# Reshaping an antibody interface against MraZ

The target was the transcriptional regulator MraZ from Halalkalibacterium halodurans, and the binder was an antibody Fv. All structures and changes in binding described here were predicted by computation, and none was measured.

Target sequence: MFMGEYRHNVDEKGRMIIPAKFREELGETFVVTRGLDRCLFVYPQVEWKKLEESLKNLPFTKKDARAFTRFFFSGATECELDKQGRVNIASPLREFAQLKKECVVIGVSNRVEIWSKELWEEYFAESEESFSEIAENIVDFDL

Starting design: VH: EVQLQESGAELMKPGASVKISCKATGYTKLLKHREWIKQRPGHSLEWIGEIKINTNDEYYNEKVKGKVTFTADASSNTAYMQLSSLTSEDSAVYYCARMNFFSYYWGQGTTLTVSS VL: DIELTQSPATLSVTPGDSVSLSCRASQSIEEDLHWYQQKSHESPRLLIKYANKLASGIPSRFSGSGSGTDFTLSINSVETEDFGVYFCQQLHDDETTFGGGTKLDIK

Backbone model:
Amino acid sequence: MFMGEYRHNVDEKGRMIIPAKFREELGETFVVTRGLDRCLFVYPQVEWKKLEESLKNLPFTKKDARAFTRFFFSGATECELDKQGRVNIASPLREFAQLKKECVVIGVSNRVEIWSKELWEEYFAESEESFSEIAENIVDFDL
Amino acid sequence: EVQLQESGAELMKPGASVKISCKATGYTKLLKHREWIKQRPGHSLEWIGEIKINTNDEYYNEKVKGKVTFTADASSNTAYMQLSSLTSEDSAVYYCARMNFFSYYWGQGTTLTVSS
Amino acid sequence: DIELTQSPATLSVTPGDSVSLSCRASQSIEEDLHWYQQKSHESPRLLIKYANKLASGIPSRFSGSGSGTDFTLSINSVETEDFGVYFCQQLHDDETTFGGGTKLDIK
């Protein structure tokens, strides 16, 4: 389970430190792909496989299901951690998420997300303002 | 099981060039780069550099620039190291390796002997 | 370049002795240090990862300690199969370097 918020820079070669707390669960290989916001989603292979299995239940004859599958899988790259615990983020993915230097890395239960600092602060500020409404719109949910 | 298999021992003359190969076998999907390490007889290990198999991004130790050239064939998961203008100081065992945060694989070593 | 200085260069011991091998870095490398064993005509064998983590399949008589600049490999009750050369390796920067080695001899 991934939890927490960490700050790391991406270097000029596209490499970024993965927080030490996330490394063992990510494992030997993991998948980085486009997120549903302007961020990157990072999945351990186990979680990536679960997502693939869930998508088998979508009606592939529906346009929206195919569009989602194409968007999500066509951007996916298998990655590994180097000796220093860094991931190399491919240039198209860095461009999609607008990763320049300062990044925010968050744990979101079954995945990790990588955001540019600027976009994360915008997202968080907007979400914080409307958080009560967001929580009330989710079905009966106990903390 | 993942294994790194290097080409066999080489006997070369000074001034020649040689190309050493490093092929990955077994579960090769995880092997995205190859590194090279030199060990002269009775000496320690010296990192030469690495190549990313799919992108051909090359990283060299500053001390070997001009001596060594890396290439790779992604379809066969094979990395190559070419040494040029051989001298007796190039006589060594050359290891290929793949090292990341979790696992470390070493080839068996390629013995290069440079003599007239 | 980050230089690693190993001492002693040679250590002669009797099986059953406990020993400590030293590796000193020229600057802080945090815990980014590995230990290897190399026997004659073999490729290096990883013993310890990141200063103090025992590698898979390595006997528990091997242990590592230290951080920053000073690191120690300890072998509790040396066995005849432990004789060989021991190297430290730093992984703190992109140009990894190795120490000069410590030869562990039987005597």
């Amino acid at each position: 389970m991934f939890m927490g918020e960490y700050r790391h820079n991406v270097d000029e070669k596209g490499r970024m430190i993965i927080p030490a707390k996330f490394r063992e669960e990510l494992g030997e290989t993991f998948v980085v792909t486009r997120g549903l916001d302007r961020c990157l989603f990072v999945y351990p292979q186990v979680e990536w496989k679960k997502l693939e299995e869930s998508l088998k239940n979508l009606p592939f004859t529906k346009k929206d299901a195919r569009a989602f599958t194409r968007f999500f899988f066509s951007g996916a790259t298998e990655c590994e951690l180097d000796k220093q615990g860094r991931v190399n983020i491919a240039s198209p993915l860095r461009e999609f998420a607008q990763l320049k230097k300062e990044c925010v890395v968050i744990g979101v239960s079954n995945r990790v997300e990588i955001w540019s600092k600027e976009l994360w602060e915008e997202y968080f500020a907007e979400s914080e303002e409307s958080f009560s409404e967001i929580a009330e719109n989710i079905v009966d949910f106990d903390l | 099981e993942v294994q790194l298999q290097e080409s066999g021992a080489e006997l070369m003359k000074p001034g020649a060039s040689v190309k050493i190969s490093c092929k990955a076998t077994g579960y090769t999907k995880l092997l995205k780069h190859r590194e090279w390490i030199k060990q002269r007889p009775g000496h320690s290990l010296e990192w030469i550099g690495e190549i990313k198999i799919n992108t051909n991004d090359e990283y060299y130790n500053e001390k070997v620039k001009g001596k060594v050239t890396f290439t790779a064939d992604a379809s066969s998961n094979t990395a190559y190291m070419q040494l040029s203008s051989l001298t007796s100081e190039d006589s060594a065992v050359y290891y290929c390796a793949r090292m990341n945060f979790f696992s470390y694989y070493w080839g068996q070593g390629t013995t290069l002997t440079v003599s007239s | 370049d980050i230089e690693l200085t190993q001492s002693p260069a040679t250590l002669s011991v009797t099986p059953g002795d406990s020993v400590s091998l030293s590796c000193r870095a020229s600057q802080s490398i945090e815990e980014d240090l590995h230990w290897y064993q190399q026997k004659s005509h073999e490729s290096p064998r990883l013993l310890i990862k990141y200063a103090n983590k025992l590698a898979s399949g390595i006997p528990s008589r091997f242990s590592g300690s230290g951080s920053g600049t000073d690191f120690t490999l300890s072998i509790n009750s040396v066995e005849t199969e432990d004789f060989g050369v021991y190297f430290c390796q730093q992984l703190h920067d992109d140009e990894t370097t190795f120490g000069g080695g410590t030869k562990l001899d039987i005597k």

Numbering runs sequentially along each chain. Binder residues are labelled VH or VL, and all others belong to MraZ.

The starting Fv sat over the target's Glu80–Gln84 loop. CDR-H3 ran alongside it and reached across to Arg23, Glu24 and Glu28, while CDR-L3 met Gln84, Arg15 and Arg86. Each mutant was built on the best design so far, called the template, and compared with it.

## CDR-L3 and the VH contacts

The first mutant, VL Asp93Ile, replaced a residue whose backbone hydrogen-bonded to the target's Gln84. It was predicted to weaken binding greatly, and no reliable pose emerged. Isoleucine keeps the backbone groups, so the lost charge or the branched side chain may have unsettled the loop.

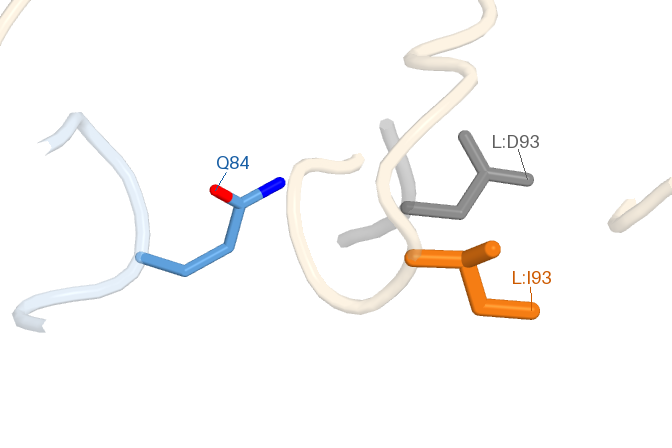
VL Asp93Ile beside MraZ Gln84, with the old side chain gray, the new one orange and target residues blue. Dashes in these pictures mark polar contacts in a single prediction; the text follows the consensus of the predictions, so the two can differ.

Next came VH Tyr59Phe + VH Phe101Leu + VL Leu91Pro. VH Tyr59 had rested against Lys13. VH Phe101 had contacted Arg23, Leu81 and Gly85 and paired its backbone with Leu81 and Asp82. VL Leu91 had lain against Lys83, its backbone bonded to Gln84. Predicted affinity fell sharply, leaving no dependable pose. Losing the VH ring or constraining CDR-L3 with proline could each have contributed.

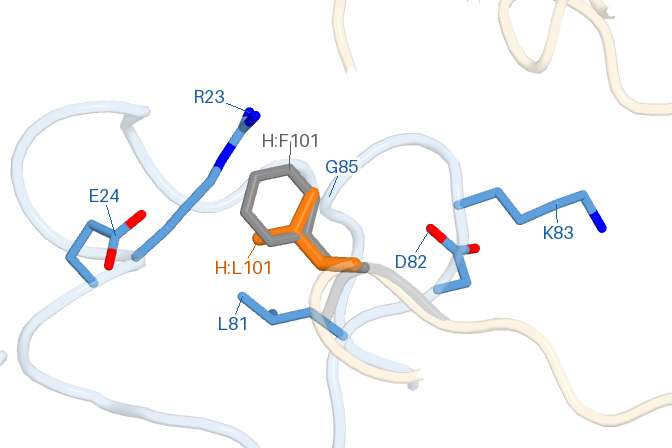
VH Phe101Leu near MraZ Arg23, Leu81, Asp82 and Gly85.

VH Leu30Thr + VH Tyr59Ile + VL Asp94Ser changed, respectively, contacts with Thr29 and Lys13 and salt bridges to Arg15 and Arg86. The computed effect was strongly unfavorable, and the complex could not be modelled with confidence. Removing an acid from between two arginines was a plausible cause, though it was not tested alone.

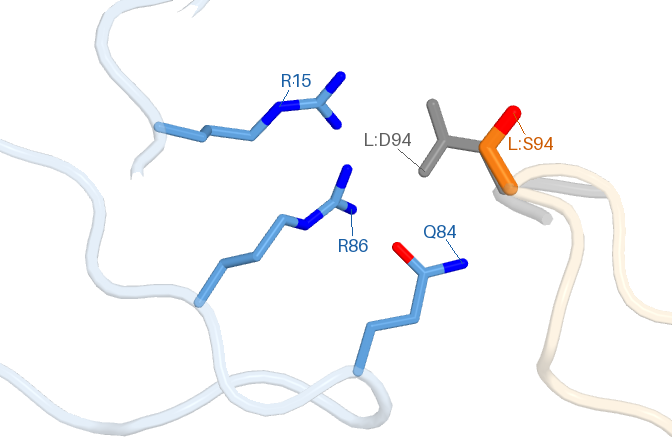
VL Asp94Ser, laid onto the template's pose, with MraZ Arg15, Gln84 and Arg86.

## CDR-H3 and the surroundings of Lys83

In VH Asn100Asp + VH Phe102Gly + VH Ser103Thr, the old asparagine and serine had hydrogen-bonded to Glu80 and Glu28, and the phenylalanine had covered Glu24, Gly27 and Glu28. Modelled affinity moved downward, and the pose was uncertain. Aspartate may have been repelled by Glu80, while glycine offered no packing surface.

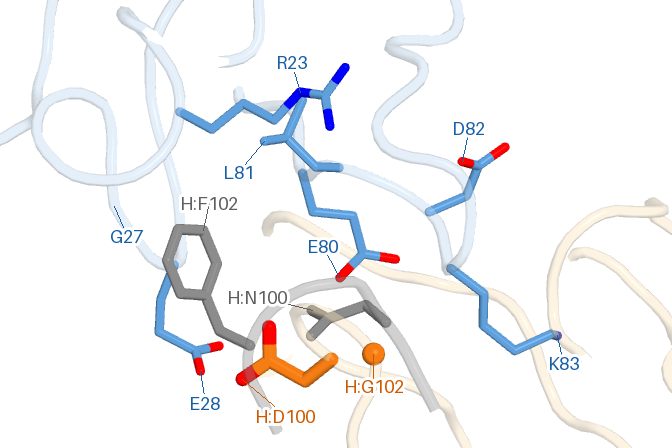
VH Phe102Gly and VH Asn100Asp, laid onto the template's pose, near MraZ Gly27, Glu28 and Glu80.

VL Leu91Glu altered only the residue that lay against Lys83 and bonded to Gln84 through its backbone. It was predicted to weaken binding severely, with no trustworthy pose. An acid near lysine looks attractive, but much of lysine is hydrocarbon, and this position probably needed a nonpolar side chain.

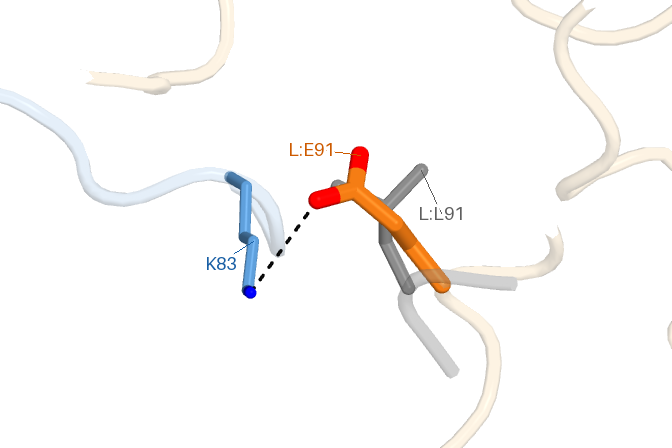
VL Leu91Glu beside MraZ Lys83.

VH Glu35Gln + VH Phe101Leu + VH Ser103Gly involved the salt bridge to Lys83, the ring by Arg23 and Leu81, and the hydrogen bond to Glu28. Expected affinity dropped steeply, and no binding mode was convincing. Each substitution removed a charge, ring or hydroxyl that had met the target, so the blame could not be apportioned.

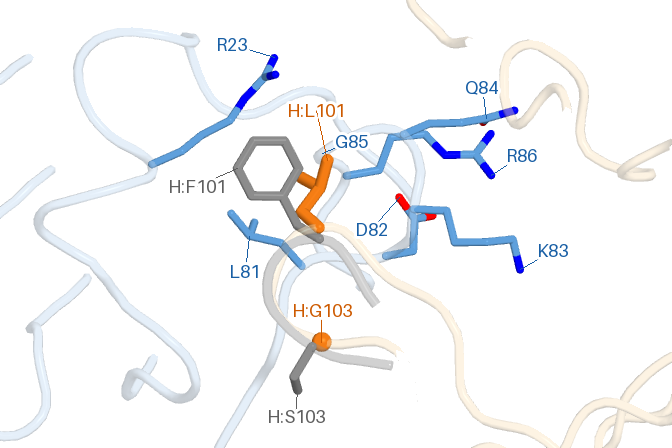
VH Phe101Leu and VH Ser103Gly, laid onto the template's pose, with MraZ Arg23, Leu81 and Asp82.

VH Leu30Tyr + VH Phe102Tyr + VH Tyr104Asp replaced residues that had, in turn, touched Thr29, covered the Glu24–Glu28 patch and grazed Lys83. The prediction was strongly unfavorable, without a credible pose. Added bulk, or a new charge at the base of CDR-H3, might have displaced the loops.

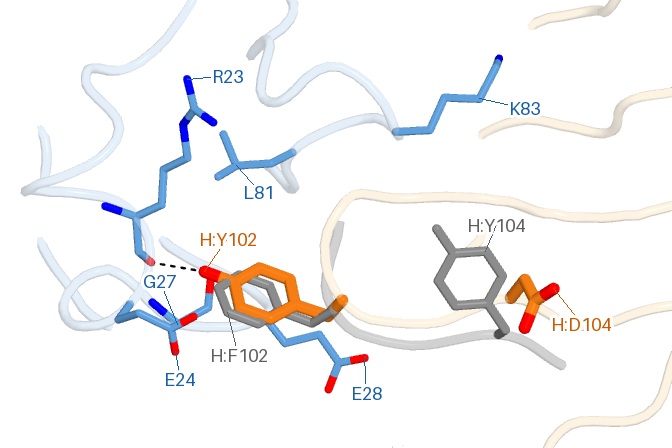
VH Phe102Tyr and VH Tyr104Asp near MraZ Glu24, Gly27, Glu28 and Lys83.

## The Glu28 side

VH Ser103His exchanged a hydrogen-bond partner of Glu28. Predicted affinity barely moved, so the template stayed. Histidine kept the bond and also leaned on Glu28, and VH Asn100 gained contact with Asp82, but VH Arg98 lost its salt bridge to Glu28. These changes may have cancelled out.

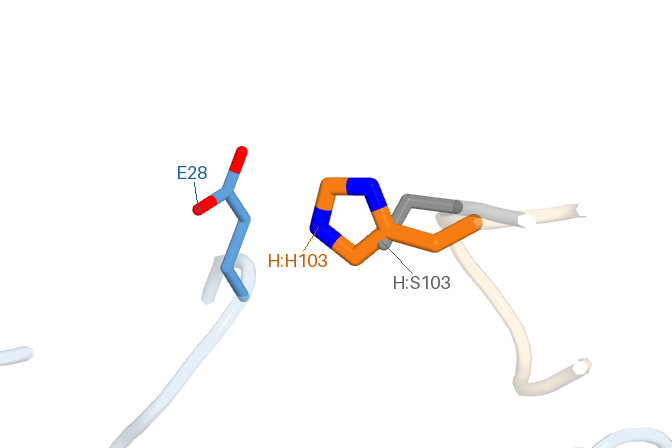
VH Ser103His beside MraZ Glu28.

In VH Leu30Val + VH Glu50Met + VH Arg98Ile, the leucine had touched Thr29, the glutamate had made no lasting contact, and the arginine had paired with Glu28. The mutant was predicted to weaken binding. Valine still reached Thr29, but neither methionine nor isoleucine engaged the target, and VH Ser103 lost its bond to Glu28. New contacts from VH Asn100 to Asp82 and VL Thr96 to Lys83 apparently did not make up for releasing Glu28.

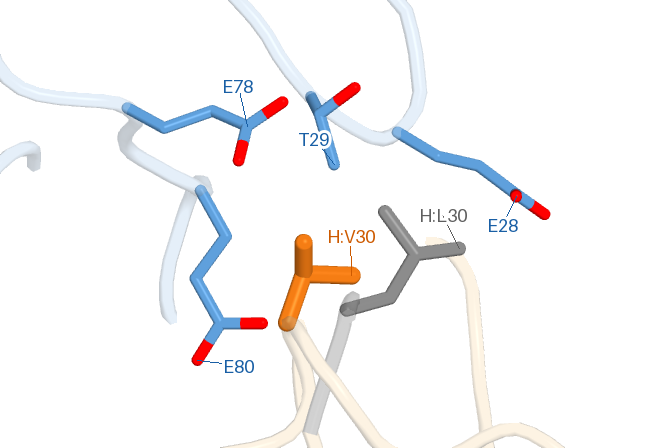
VH Leu30Val near MraZ Glu28, Thr29, Glu78 and Glu80.

VH Lys32Arg + VH Arg98Asn + VH Phe102Gln changed a marginal contact with Glu78 and Glu80, the Glu28 salt bridge and the ring over Glu24–Glu28. Computed affinity plunged, and the binder could not be placed reliably. This patch had probably benefited from the positive charge, the ring or both.

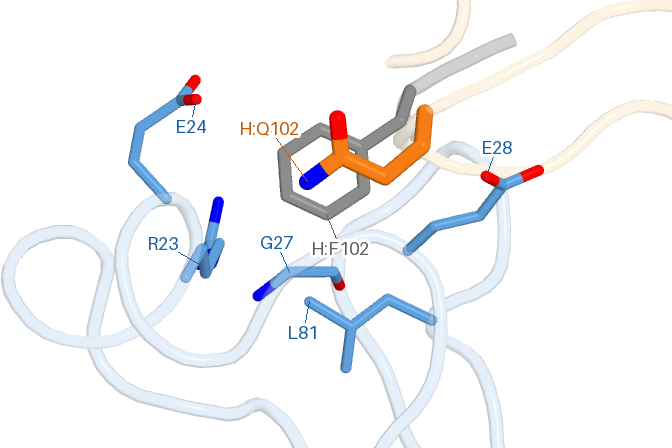
VH Phe102Gln near MraZ Arg23, Glu24, Gly27 and Glu28.

## Along the Glu80–Gln84 loop

VL Asp32Tyr changed a CDR-L1 residue that had no stable contact with MraZ. The predicted effect was strongly favorable, and this mutant became the template. Tyrosine lay against Gln84, probably because its long, flat side chain filled space that aspartate could not reach.

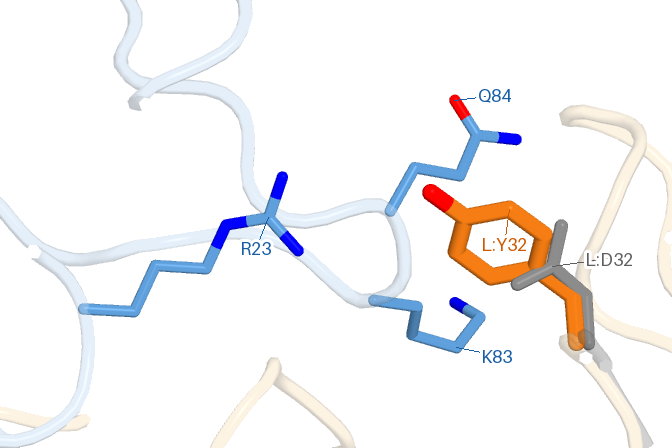
VL Asp32Tyr with MraZ Arg23, Lys83 and Gln84.

VH Phe101Tyr + VL Leu91Ile + VL His92Tyr revisited the ring by Arg23 and Leu81, the leucine against Lys83, and a second residue whose backbone bonded to Gln84. Modelled affinity moved upward, and all three were carried forward. VH Tyr101 and VL Ile91 kept their predecessors' contacts, while VL Tyr92 only brushed Gln84. The contacts did not explain the gain, although the aromatic and aliphatic character of the first two positions was preserved.

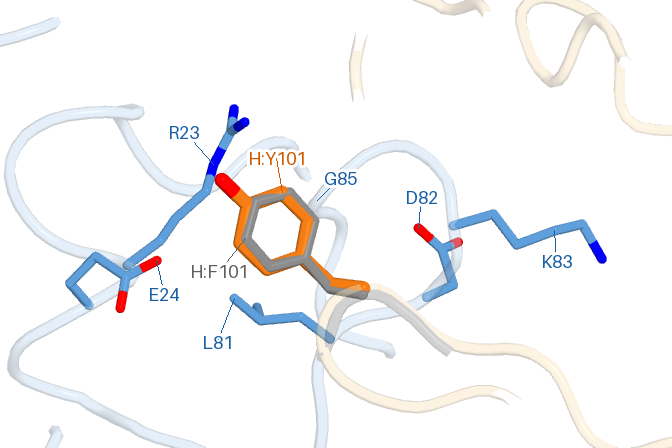
VH Phe101Tyr with MraZ Arg23, Leu81, Asp82 and Gly85.

VH Leu30Pro + VH Met99Ile + VH Asn100Thr replaced residues that had touched Thr29, lain against Lys83 and hydrogen-bonded to Glu80, respectively. The combination was predicted to strengthen binding and became the template. Proline made no steady contact, threonine only skimmed the loop, and VH Tyr101 left Gly85. However, VH Ile99 added a backbone hydrogen bond to Lys83 while retaining the packing, and VH Glu50 gained a salt bridge to it. A closer hold on Lys83 may have outweighed the losses.

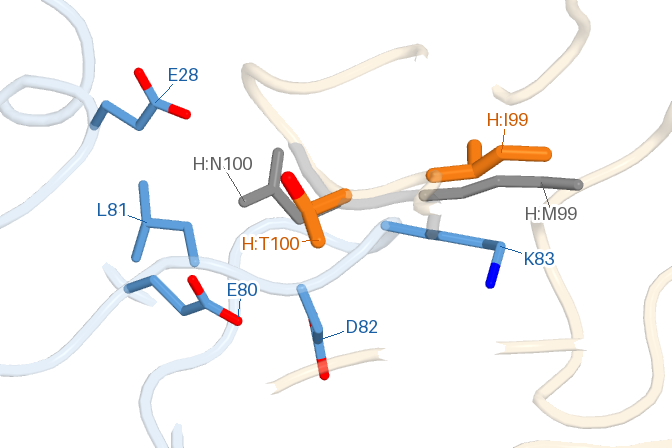
VH Asn100Thr and VH Met99Ile near MraZ Glu80, Leu81, Asp82 and Lys83.

In VH Arg98Tyr + VL Tyr50Leu + VL Tyr92Trp, the arginine had by now been paired with Glu80, VL Tyr50 had bonded to the Lys83 backbone, and VL Tyr92 had brushed Gln84. Predicted affinity slipped. VH Tyr98 hydrogen-bonded to Glu80, but leucine made only glancing contacts and tryptophan none that lasted. VH Glu50 and VH Ile99 lost their polar bonds to Lys83, as did VH Ser103 to Glu28. Gains at Glu80, Gln84 and Gly85 seemingly fell short of compensating.

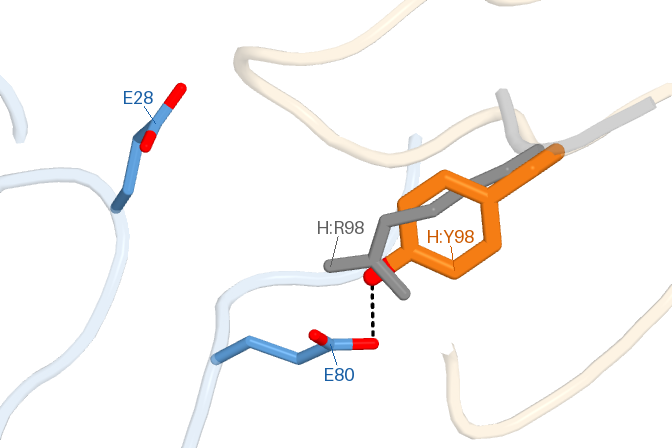
VH Arg98Tyr with MraZ Glu28 and Glu80.

VH Ile99Asp + VH Thr100His + VL Tyr50Phe changed both backbone partners of Lys83 and the threonine skimming the loop. The computed effect was strongly unfavorable. Aspartate still touched Lys83 and histidine met Glu28 and Glu80, but both hydrogen bonds from the replaced residues to Lys83 vanished. So did the VH Glu50 salt bridge and the bonds from VH Lys32 and VH Tyr101 to the backbones of Glu78 and Leu81. Despite restored contacts with Gly85 and Gln84, the loop appeared more loosely held.

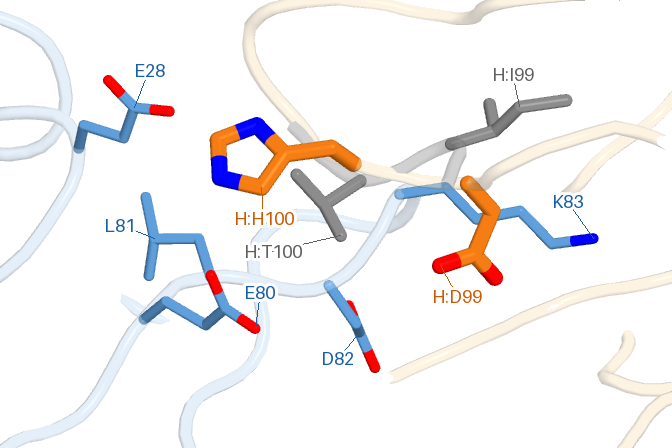
VH Thr100His and VH Ile99Asp near MraZ Glu28, Glu80, Leu81 and Lys83.

## What MraZ wants from a binder

The best design carried VH Leu30Pro + VH Met99Ile + VH Asn100Thr + VH Phe101Tyr + VL Asp32Tyr + VL Leu91Ile + VL His92Tyr. It had a confidently modelled interface and was predicted to bind far better than the start.

Final design: VH: EVQLQESGAELMKPGASVKISCKATGYTKPLKHREWIKQRPGHSLEWIGEIKINTNDEYYNEKVKGKVTFTADASSNTAYMQLSSLTSEDSAVYYCARITYFSYYWGQGTTLTVSS VL: DIELTQSPATLSVTPGDSVSLSCRASQSIEEYLHWYQQKSHESPRLLIKYANKLASGIPSRFSGSGSGTDFTLSINSVETEDFGVYFCQQIYDDETTFGGGTKLDIK

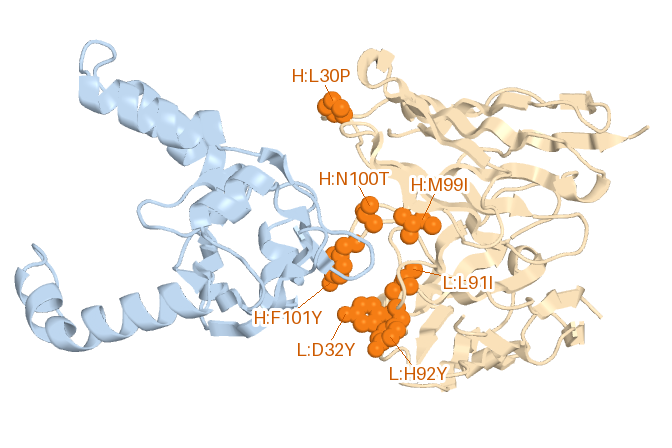
The final complex, with MraZ pale blue, the Fv pale orange and side chains that differ from the start as orange spheres.

The predictions favored surrounding the target's Lys83 with acids at VH 35 and 50, aliphatic side chains at VH 99 and VL 91, and tyrosine at VL 50 to bond to its backbone. Gln84 was best served by tyrosine at VL 32, the only gain traced to one substitution, and by the CDR-L3 backbone with VL Asp93 retained.

Elsewhere, they favored an aromatic ring at VH 101 against Arg23 and Leu81, phenylalanine at VH 102, and serine or histidine at VH 103 for Glu28. Complementary charges completed the interface: VH Lys29 for Glu78, VH Arg98 for Glu80, and VL Asp94 for Arg15 and Arg86.

The clearest things to avoid were glutamate at VL 91 and isoleucine at VL 93. Removing the CDR-H3 rings, the VH Arg98 charge or the VL Tyr50 hydroxyl also accompanied weaker predicted binding, though always alongside other substitutions.